User: The target is an anti-sigma factor antagonist from Geodermatophilaceae.

Target sequence: MTATWTGPPPPELIFVTTERAAAGCRVSVVGEVDCSTAPRLTESIDAVLATGPAELVVDLAGVSFLDSAGLHALVTAHGRAEQQGIRMRVLVGTRAVLRPIQVTGLEAVLGVEYVEPGAGSPA

Starting nanobody, numbered sequentially: EVQLAESGGGLVEPGGSLRLSCAASGRIFGIYLMGWGRQAPGKQRELVATIIDSGRAYYVDSVKGRFTISRDNAKNTVYLQMNSLKPEDTAVYYCNALAYDEGDDLVFSWGQGTQVTVSS

Here is the predicted structure of the unmutated complex.
Amino acid sequence: MTATWTGPPPPELIFVTTERAAAGCRVSVVGEVDCSTAPRLTESIDAVLATGPAELVVDLAGVSFLDSAGLHALVTAHGRAEQQGIRMRVLVGTRAVLRPIQVTGLEAVLGVEYVEPGAGSPA
Amino acid sequence: EVQLAESGGGLVEPGGSLRLSCAASGRIFGIYLMGWGRQAPGKQRELVATIIDSGRAYYVDSVKGRFTISRDNAKNTVYLQMNSLKPEDTAVYYCNALAYDEGDDLVFSWGQGTQVTVSS
Repeated sequence: MTATWTGPPPPELIFVTTERAAAGCRVSVVGEVDCSTAPRLTESIDAVLATGPAELVVDLAGVSFLDSAGLHALVTAHGRAEQQGIRMRVLVGTRAVLRPIQVTGLEAVLGVEYVEPGAGSPA
Repeated sequence: EVQLAESGGGLVEPGGSLRLSCAASGRIFGIYLMGWGRQAPGKQRELVATIIDSGRAYYVDSVKGRFTISRDNAKNTVYLQMNSLKPEDTAVYYCNALAYDEGDDLVFSWGQGTQVTVSS
């Protein structure tokens, strides 16, 4: 049965948005990706993959933290995309996110691109 | 935790070939990728080649066309065929793996290394 929450709503730990284009989809994430938030990212990516785009871009430029749960989510997403013939790329905006991907050998596998926040608008 | 055991290193003349092997053992809940890195004297360890469970392989530019990575998922073993070896390929070669643990987290591990020496 539905339990009604009477306190303030729980704070959002990450914010995930999806953009659709003719050739592919972009899933953008803001916040921290860890064991409590990674399922939200996985759900969003799975929903996009179910639509069968030619390309998936996972945009982590707004992500400030990525741990092993986040790596697991990206690896899982990549495997699902590969099984469906969907090309996946990952955008990162900080070294704190880039470094765990690099040291585990995933940079080439995930098609990682380093972009500065606001990459379309020079500071 | 996954244990990695490398073999196949040795001394070879320039232009020669070697085949490295690395077997994973221990409690294995799945291995997403296996690969090779190398560390030459006085240099940082660098990744050389990676192969994921689907069989797709990735190489650094300096070894493309000369090295071939392959994997036998049934044996949890990765191989590196190294052809047209050059003195600059001299290094300790380390196997690596990104494997699932019991809690379904990913754990990255390195082996103990095997020496490859390319010298006249």

Expert: All structures and binding effects here are model predictions, so experiments might show something different.

User: In the binder, L33 in CDR1 touches target L106, and Y100 in CDR3 touches target H72. Does L33Y+Y100R increase predicted binding, decrease it, or leave it unchanged?

Expert: It decreases sharply. Y33 hydrogen-bonds to the target's T104 backbone and R100 to its H72, but binder L98 loses target T104. The new polar bonds may not repay disturbed packing, though neither substitution is isolated.

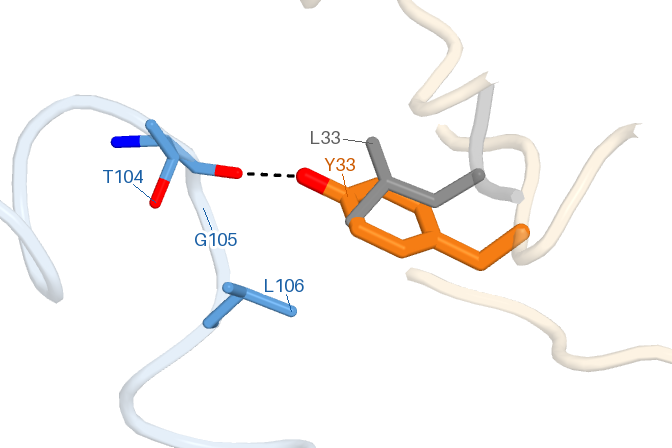
L33Y near target T104, G105 and L106, with the old side chain gray, the new one orange and the target blue. Here and below, any dashes link polar atoms that lie close in one sampled model; the text follows the consensus of the predictions, so the two can differ.

User: Is Y100F alone, at that H72 contact, a predicted downgrade?

Expert: No, an upgrade, and it becomes the reference. F100 still rests against target H72. The hydroxyl had no evident partner, so removing it may reduce the cost of shedding water.

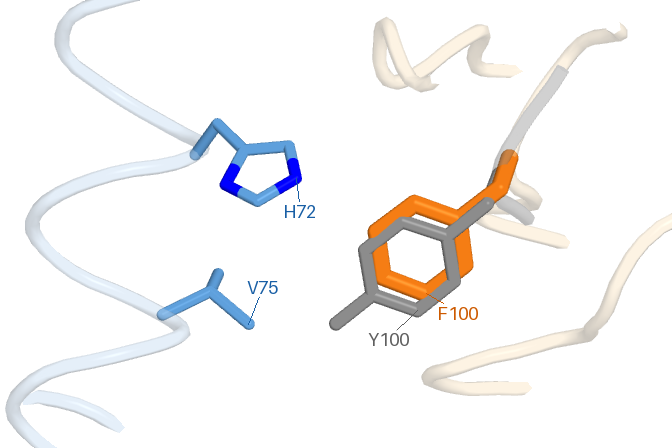
Y100F with target H72 and V75.

User: In CDR1, G30 has no lasting contact, while L33 touches target L106. Is G30S+L33I predicted to be affinity-enhancing, affinity-reducing, or neutral?

Expert: Affinity-enhancing, making it the new reference. S30 stays unengaged, while I33 touches target L106 and V109. Nearby contacts rearrange, with binder F100 gaining target V75. The branched isoleucine may fit this nonpolar patch well, but serine could contribute indirectly.

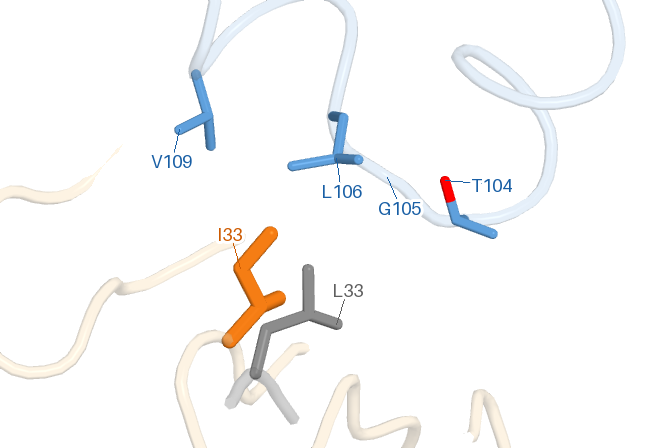
L33I with target T104, G105, L106 and V109.

User: In CDR3, L98 contacts target T104 and L106, and the binder's own L106 contacts target L71 and H72. Is L98F+L106N a stronger binder, a weaker one, or no change in the prediction?

Expert: Much weaker, with a different pose. F98 meets target D67, S68, L71, P100 and T104, while N106 meets D67. Enlarging one leucine and making the other polar probably spoils the original fit.

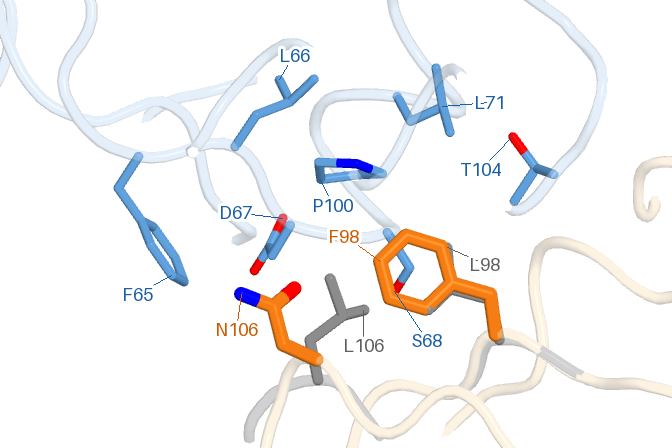
L98F+L106N near target D67, S68 and L71, with the old binder laid onto the new pose.

User: T50 in CDR2 grazes target G105 and V109, and L98 sits against target T104 and L106. Is T50R+L98M expected to bind more tightly than the reference?

Expert: No, far more weakly. R50 hydrogen-bonds to the target's G105 backbone, and M98 trades target T104 for V75. Binder I33, I52 and Y58 each lose a contact, perhaps because the long arginine crowds them, although methionine may share responsibility.

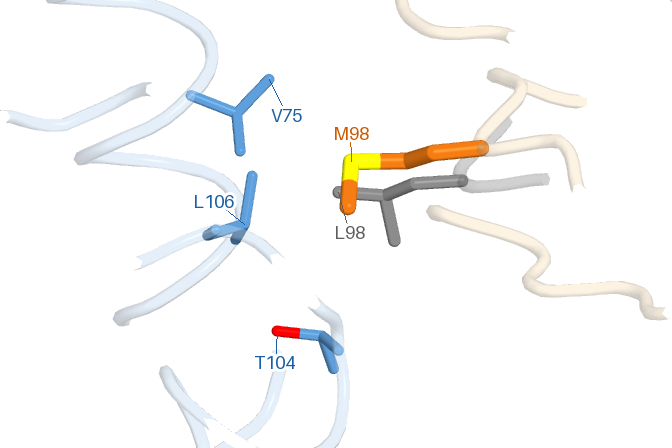
L98M with target V75, T104 and L106.

User: Y32 in CDR1 touches target V75 and G79 and hydrogen-bonds to H78. Binder T50 grazes the target, Y58 covers target A108 and V109, and F108 covers target V103 and T104. How does Y32H+T50S+Y58P+F108R affect predicted binding?

Expert: It falls steeply, and no reliable pose emerges. Replacing three aromatic contacts together plausibly removes too much nonpolar packing.

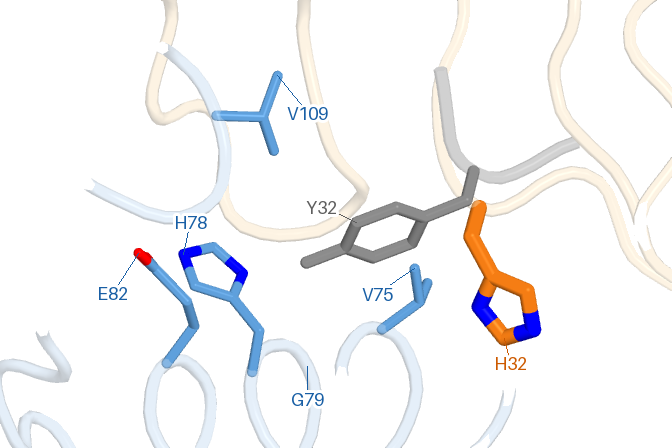
Y32H with target V75, H78, G79 and V109.

User: Y32F removes just the hydroxyl from the tyrosine bonded to target H78. Should it count as a predicted downgrade?

Expert: Yes, a large one, leaving the binder's placement uncertain. Phenylalanine keeps the ring, so the hydrogen bond is probably an important anchor.

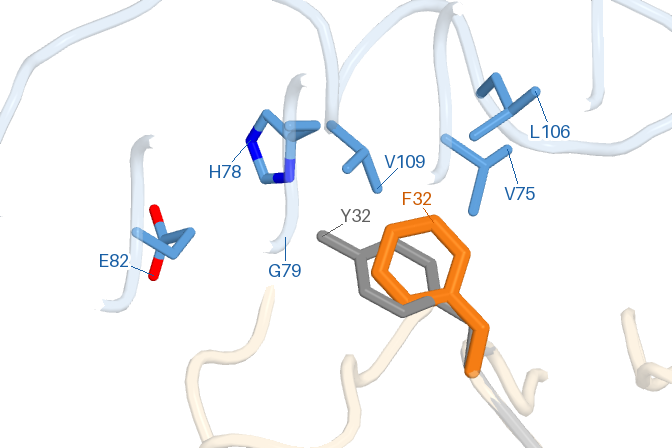
Y32F near target V75 and H78, with the variant laid onto the earlier pose.

User: L98P replaces the leucine against target T104 and L106. How would you classify its predicted effect on affinity?

Expert: Strongly affinity-reducing. The pose shifts, P98 only brushes target S68 and T104, and binder Y32 and F100 both lose target V75. Proline has less reach and restricts the backbone, which may distort CDR3.

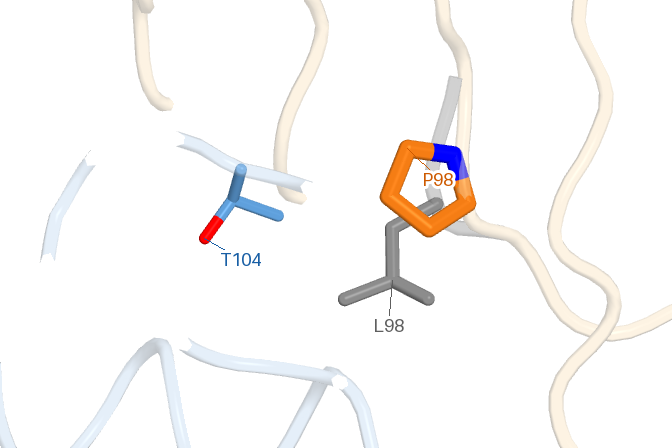
L98P near target T104, with the old binder laid onto the new pose.

User: Y32P+T50R+Y58A+F100Y changes the binder's contacts with target H78, G105, A108 and H72, respectively, among others. Does the prediction make it stronger, weaker, or the same?

Expert: Far weaker, with no dependable pose. Losing the Y32 hydroxyl might suffice, but the four effects cannot be separated.

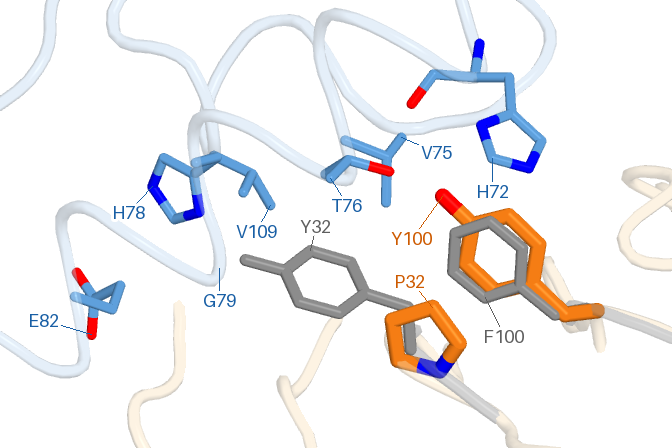
Y32P and F100Y near target H72, V75 and H78, with the variant laid onto the earlier pose.

User: F100 lies against target H72 and V75. Does F100Y by itself tighten predicted binding?

Expert: No, it weakens it greatly. The pose shifts, Y100 hardly reaches target H72, and binder D104 loses a hydrogen bond to that histidine. This reinforces the inference that a hydroxyl fits poorly here.

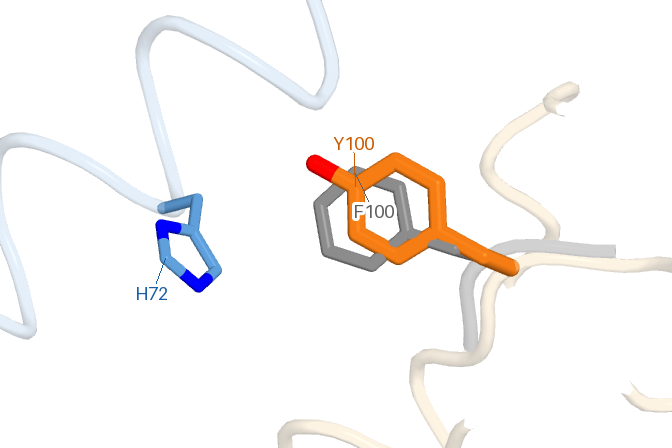
F100Y near target H72, with the old binder laid onto the new pose.

User: Binder Y32 bonds to target H78, and R56 forms a salt bridge with target E82. Binder D104 hydrogen-bonds twice to target H72, and binder L106 touches target L71 and H72. What does Y32I+R56S+D104T+L106Y do to predicted binding?

Expert: It decreases greatly, and the complex has no credible arrangement. Several polar anchors change at once, which probably explains the loss without showing which matters most.

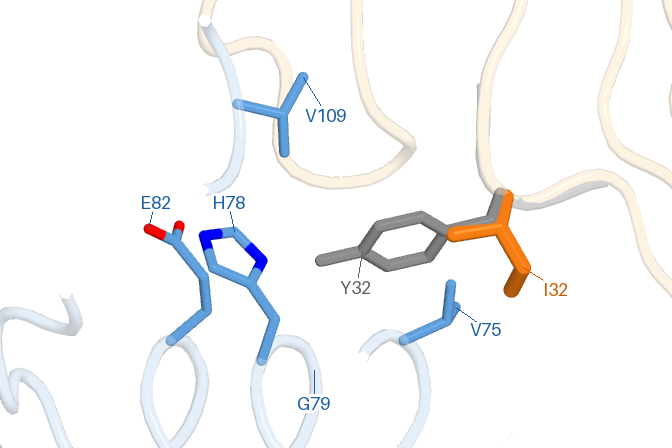
Y32I near target V75, H78 and E82, with the variant laid onto the earlier pose.

User: Is Y32L, replacing the ring beside target V75, H78 and G79, an expected downgrade?

Expert: Yes, a severe one, without a trustworthy pose. Leucine is hydrophobic but presumably cannot replace either the flat ring or its hydrogen bond.

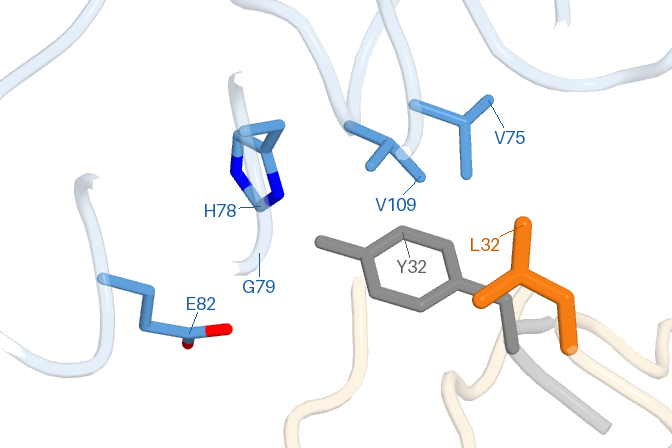
Y32L with target V75, H78 and G79.

User: Y32I+I33A changes that same tyrosine and its neighbor, which touches target L106 and V109. Is predicted affinity enhanced, reduced, or unaffected?

Expert: Greatly reduced, and the placement is again unresolved. Every variant lacking Y32 has behaved this way, so alanine's own effect is unclear.

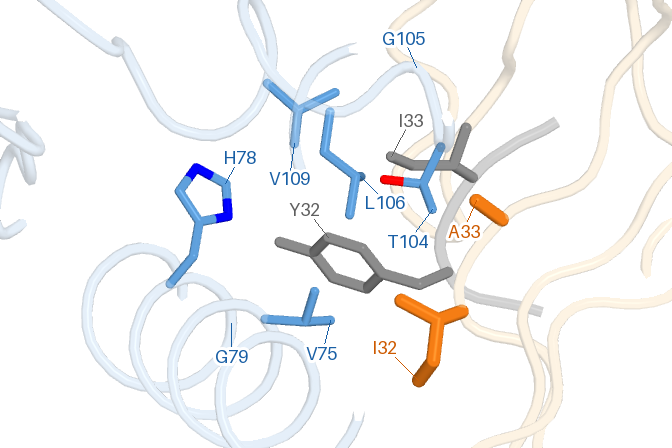
Y32I+I33A with target V75, H78, L106 and V109.

User: I33 touches target L106 and V109, whereas D53 and G55 in CDR2 and G103 in CDR3 lack persistent contacts. Where does the prediction put I33L+D53N+G55L+G103D: stronger, weaker, or no change?

Expert: Stronger, and this is now the reference. L33 touches target G105, and binder Y32 gains target L106 and V109 while losing G79. The other three remain unengaged. Repacking or altered loop shape may help, but the contacts single out no cause.

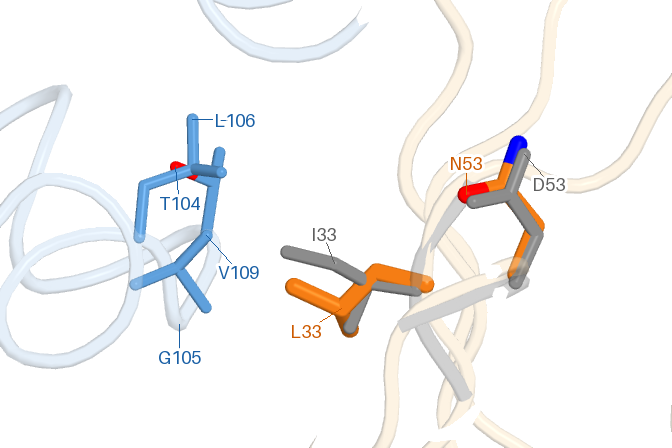
I33L and D53N, with target T104, G105, L106 and V109.

User: Binder L106 rests on target L71 and H72. Is L106H predicted to bind more tightly?

Expert: No, much more weakly. H106 makes two hydrogen bonds to target S68, but binder Y32 loses its bond to target H78, and binder D104 its backbone bond to target H72. The new polar contacts seem to come at the expense of more useful ones.

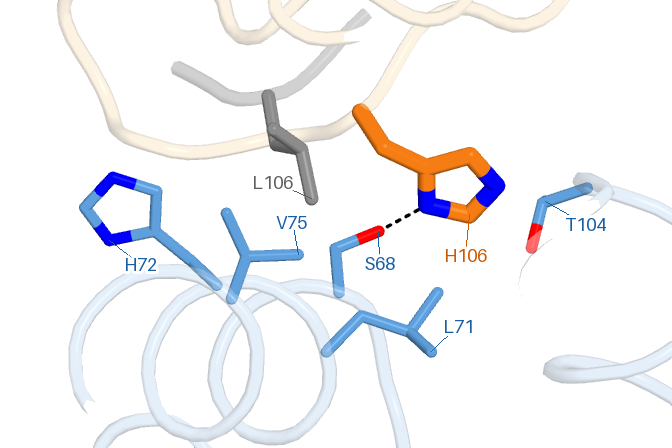
L106H with target S68, L71 and H72.

User: D105 in CDR3 has no consistent target contact. How does D105N affect predicted binding?

Expert: It is essentially unchanged, and the reference stays. N105 is also unengaged, so this charge appears to matter little.

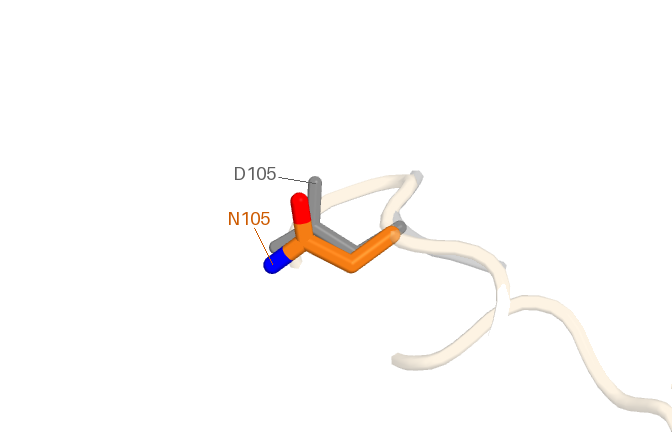
D105N, with no target residue close enough to draw.

User: Y58 in CDR2 covers target A108 and V109, and F100 covers target H72 and V75. Is Y58G+F100I a predicted downgrade?

Expert: Yes, a major one. G58 scarcely meets target A108, I100 keeps only H72, and binder D104 loses its backbone bond to that histidine. Both rings probably supply useful surface, though their contributions are not separated.

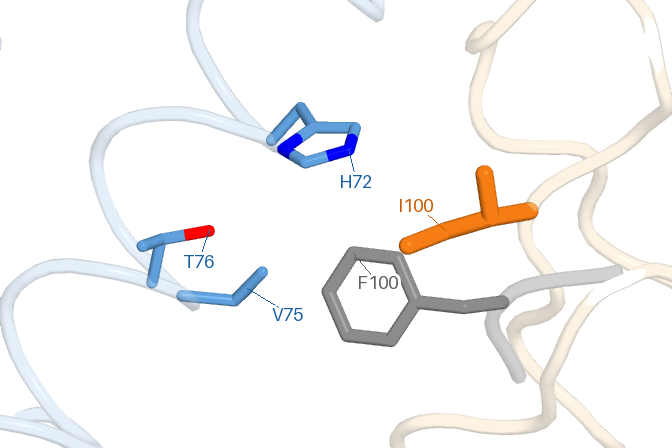
F100I with target H72, V75 and T76.

User: L98 still contacts target T104 and L106. Is L98F alone expected to enhance affinity, reduce it, or be neutral?

Expert: It is expected to reduce it sharply. F98 keeps both contacts and adds target L71, so the contacts do not explain the loss. With methionine and proline variants also faring poorly, leucine's particular shape may matter.

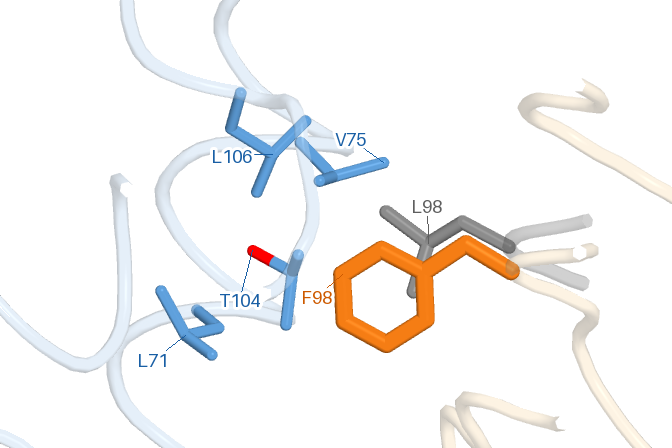
L98F with target L71, V75, T104 and L106.

User: Which design is best overall, and what does this target want?

Expert: The best carries G30S+D53N+G55L+Y100F+G103D, with L33 restored, and is predicted to bind far better than the start.

Final sequence: EVQLAESGGGLVEPGGSLRLSCAASGRIFSIYLMGWGRQAPGKQRELVATIINSLRAYYVDSVKGRFTISRDNAKNTVYLQMNSLKPEDTAVYYCNALAFDEDDDLVFSWGQGTQVTVSS

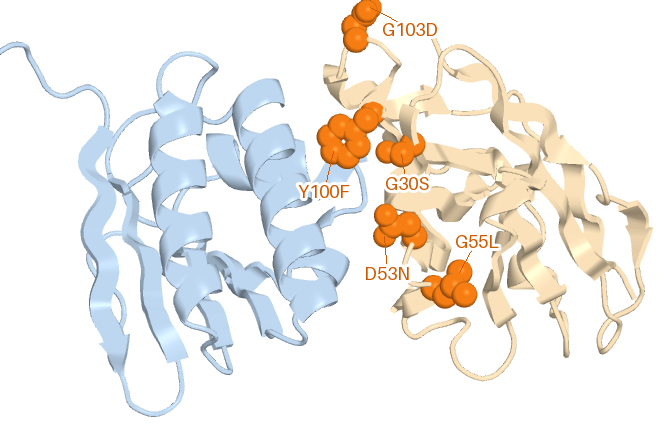
The final complex, with the target pale blue, the binder pale orange and side chains differing from the start as orange spheres.

The predictions favor nonpolar packing against the target's helices, held by a few polar anchors. On the binder, single substitutions support tyrosine at 32, bonded to target H78; phenylalanine at 100, against target H72 and V75; and leucines at 98 and 106, against target T104 and L71, respectively. Position 33 accepts leucine or isoleucine.

Other binder contacts persist but are not tested individually: I52, Y58 and F108 cover the target's V103 to V109 region, S54 and R56 engage target E82, and D104 bonds to target H72.

The predictions disfavor losing the hydroxyl at binder position 32, adding one at 100, reshaping L98, or making binder L106 polar. Extra contacts are no guarantee of improvement, especially when existing anchors are lost.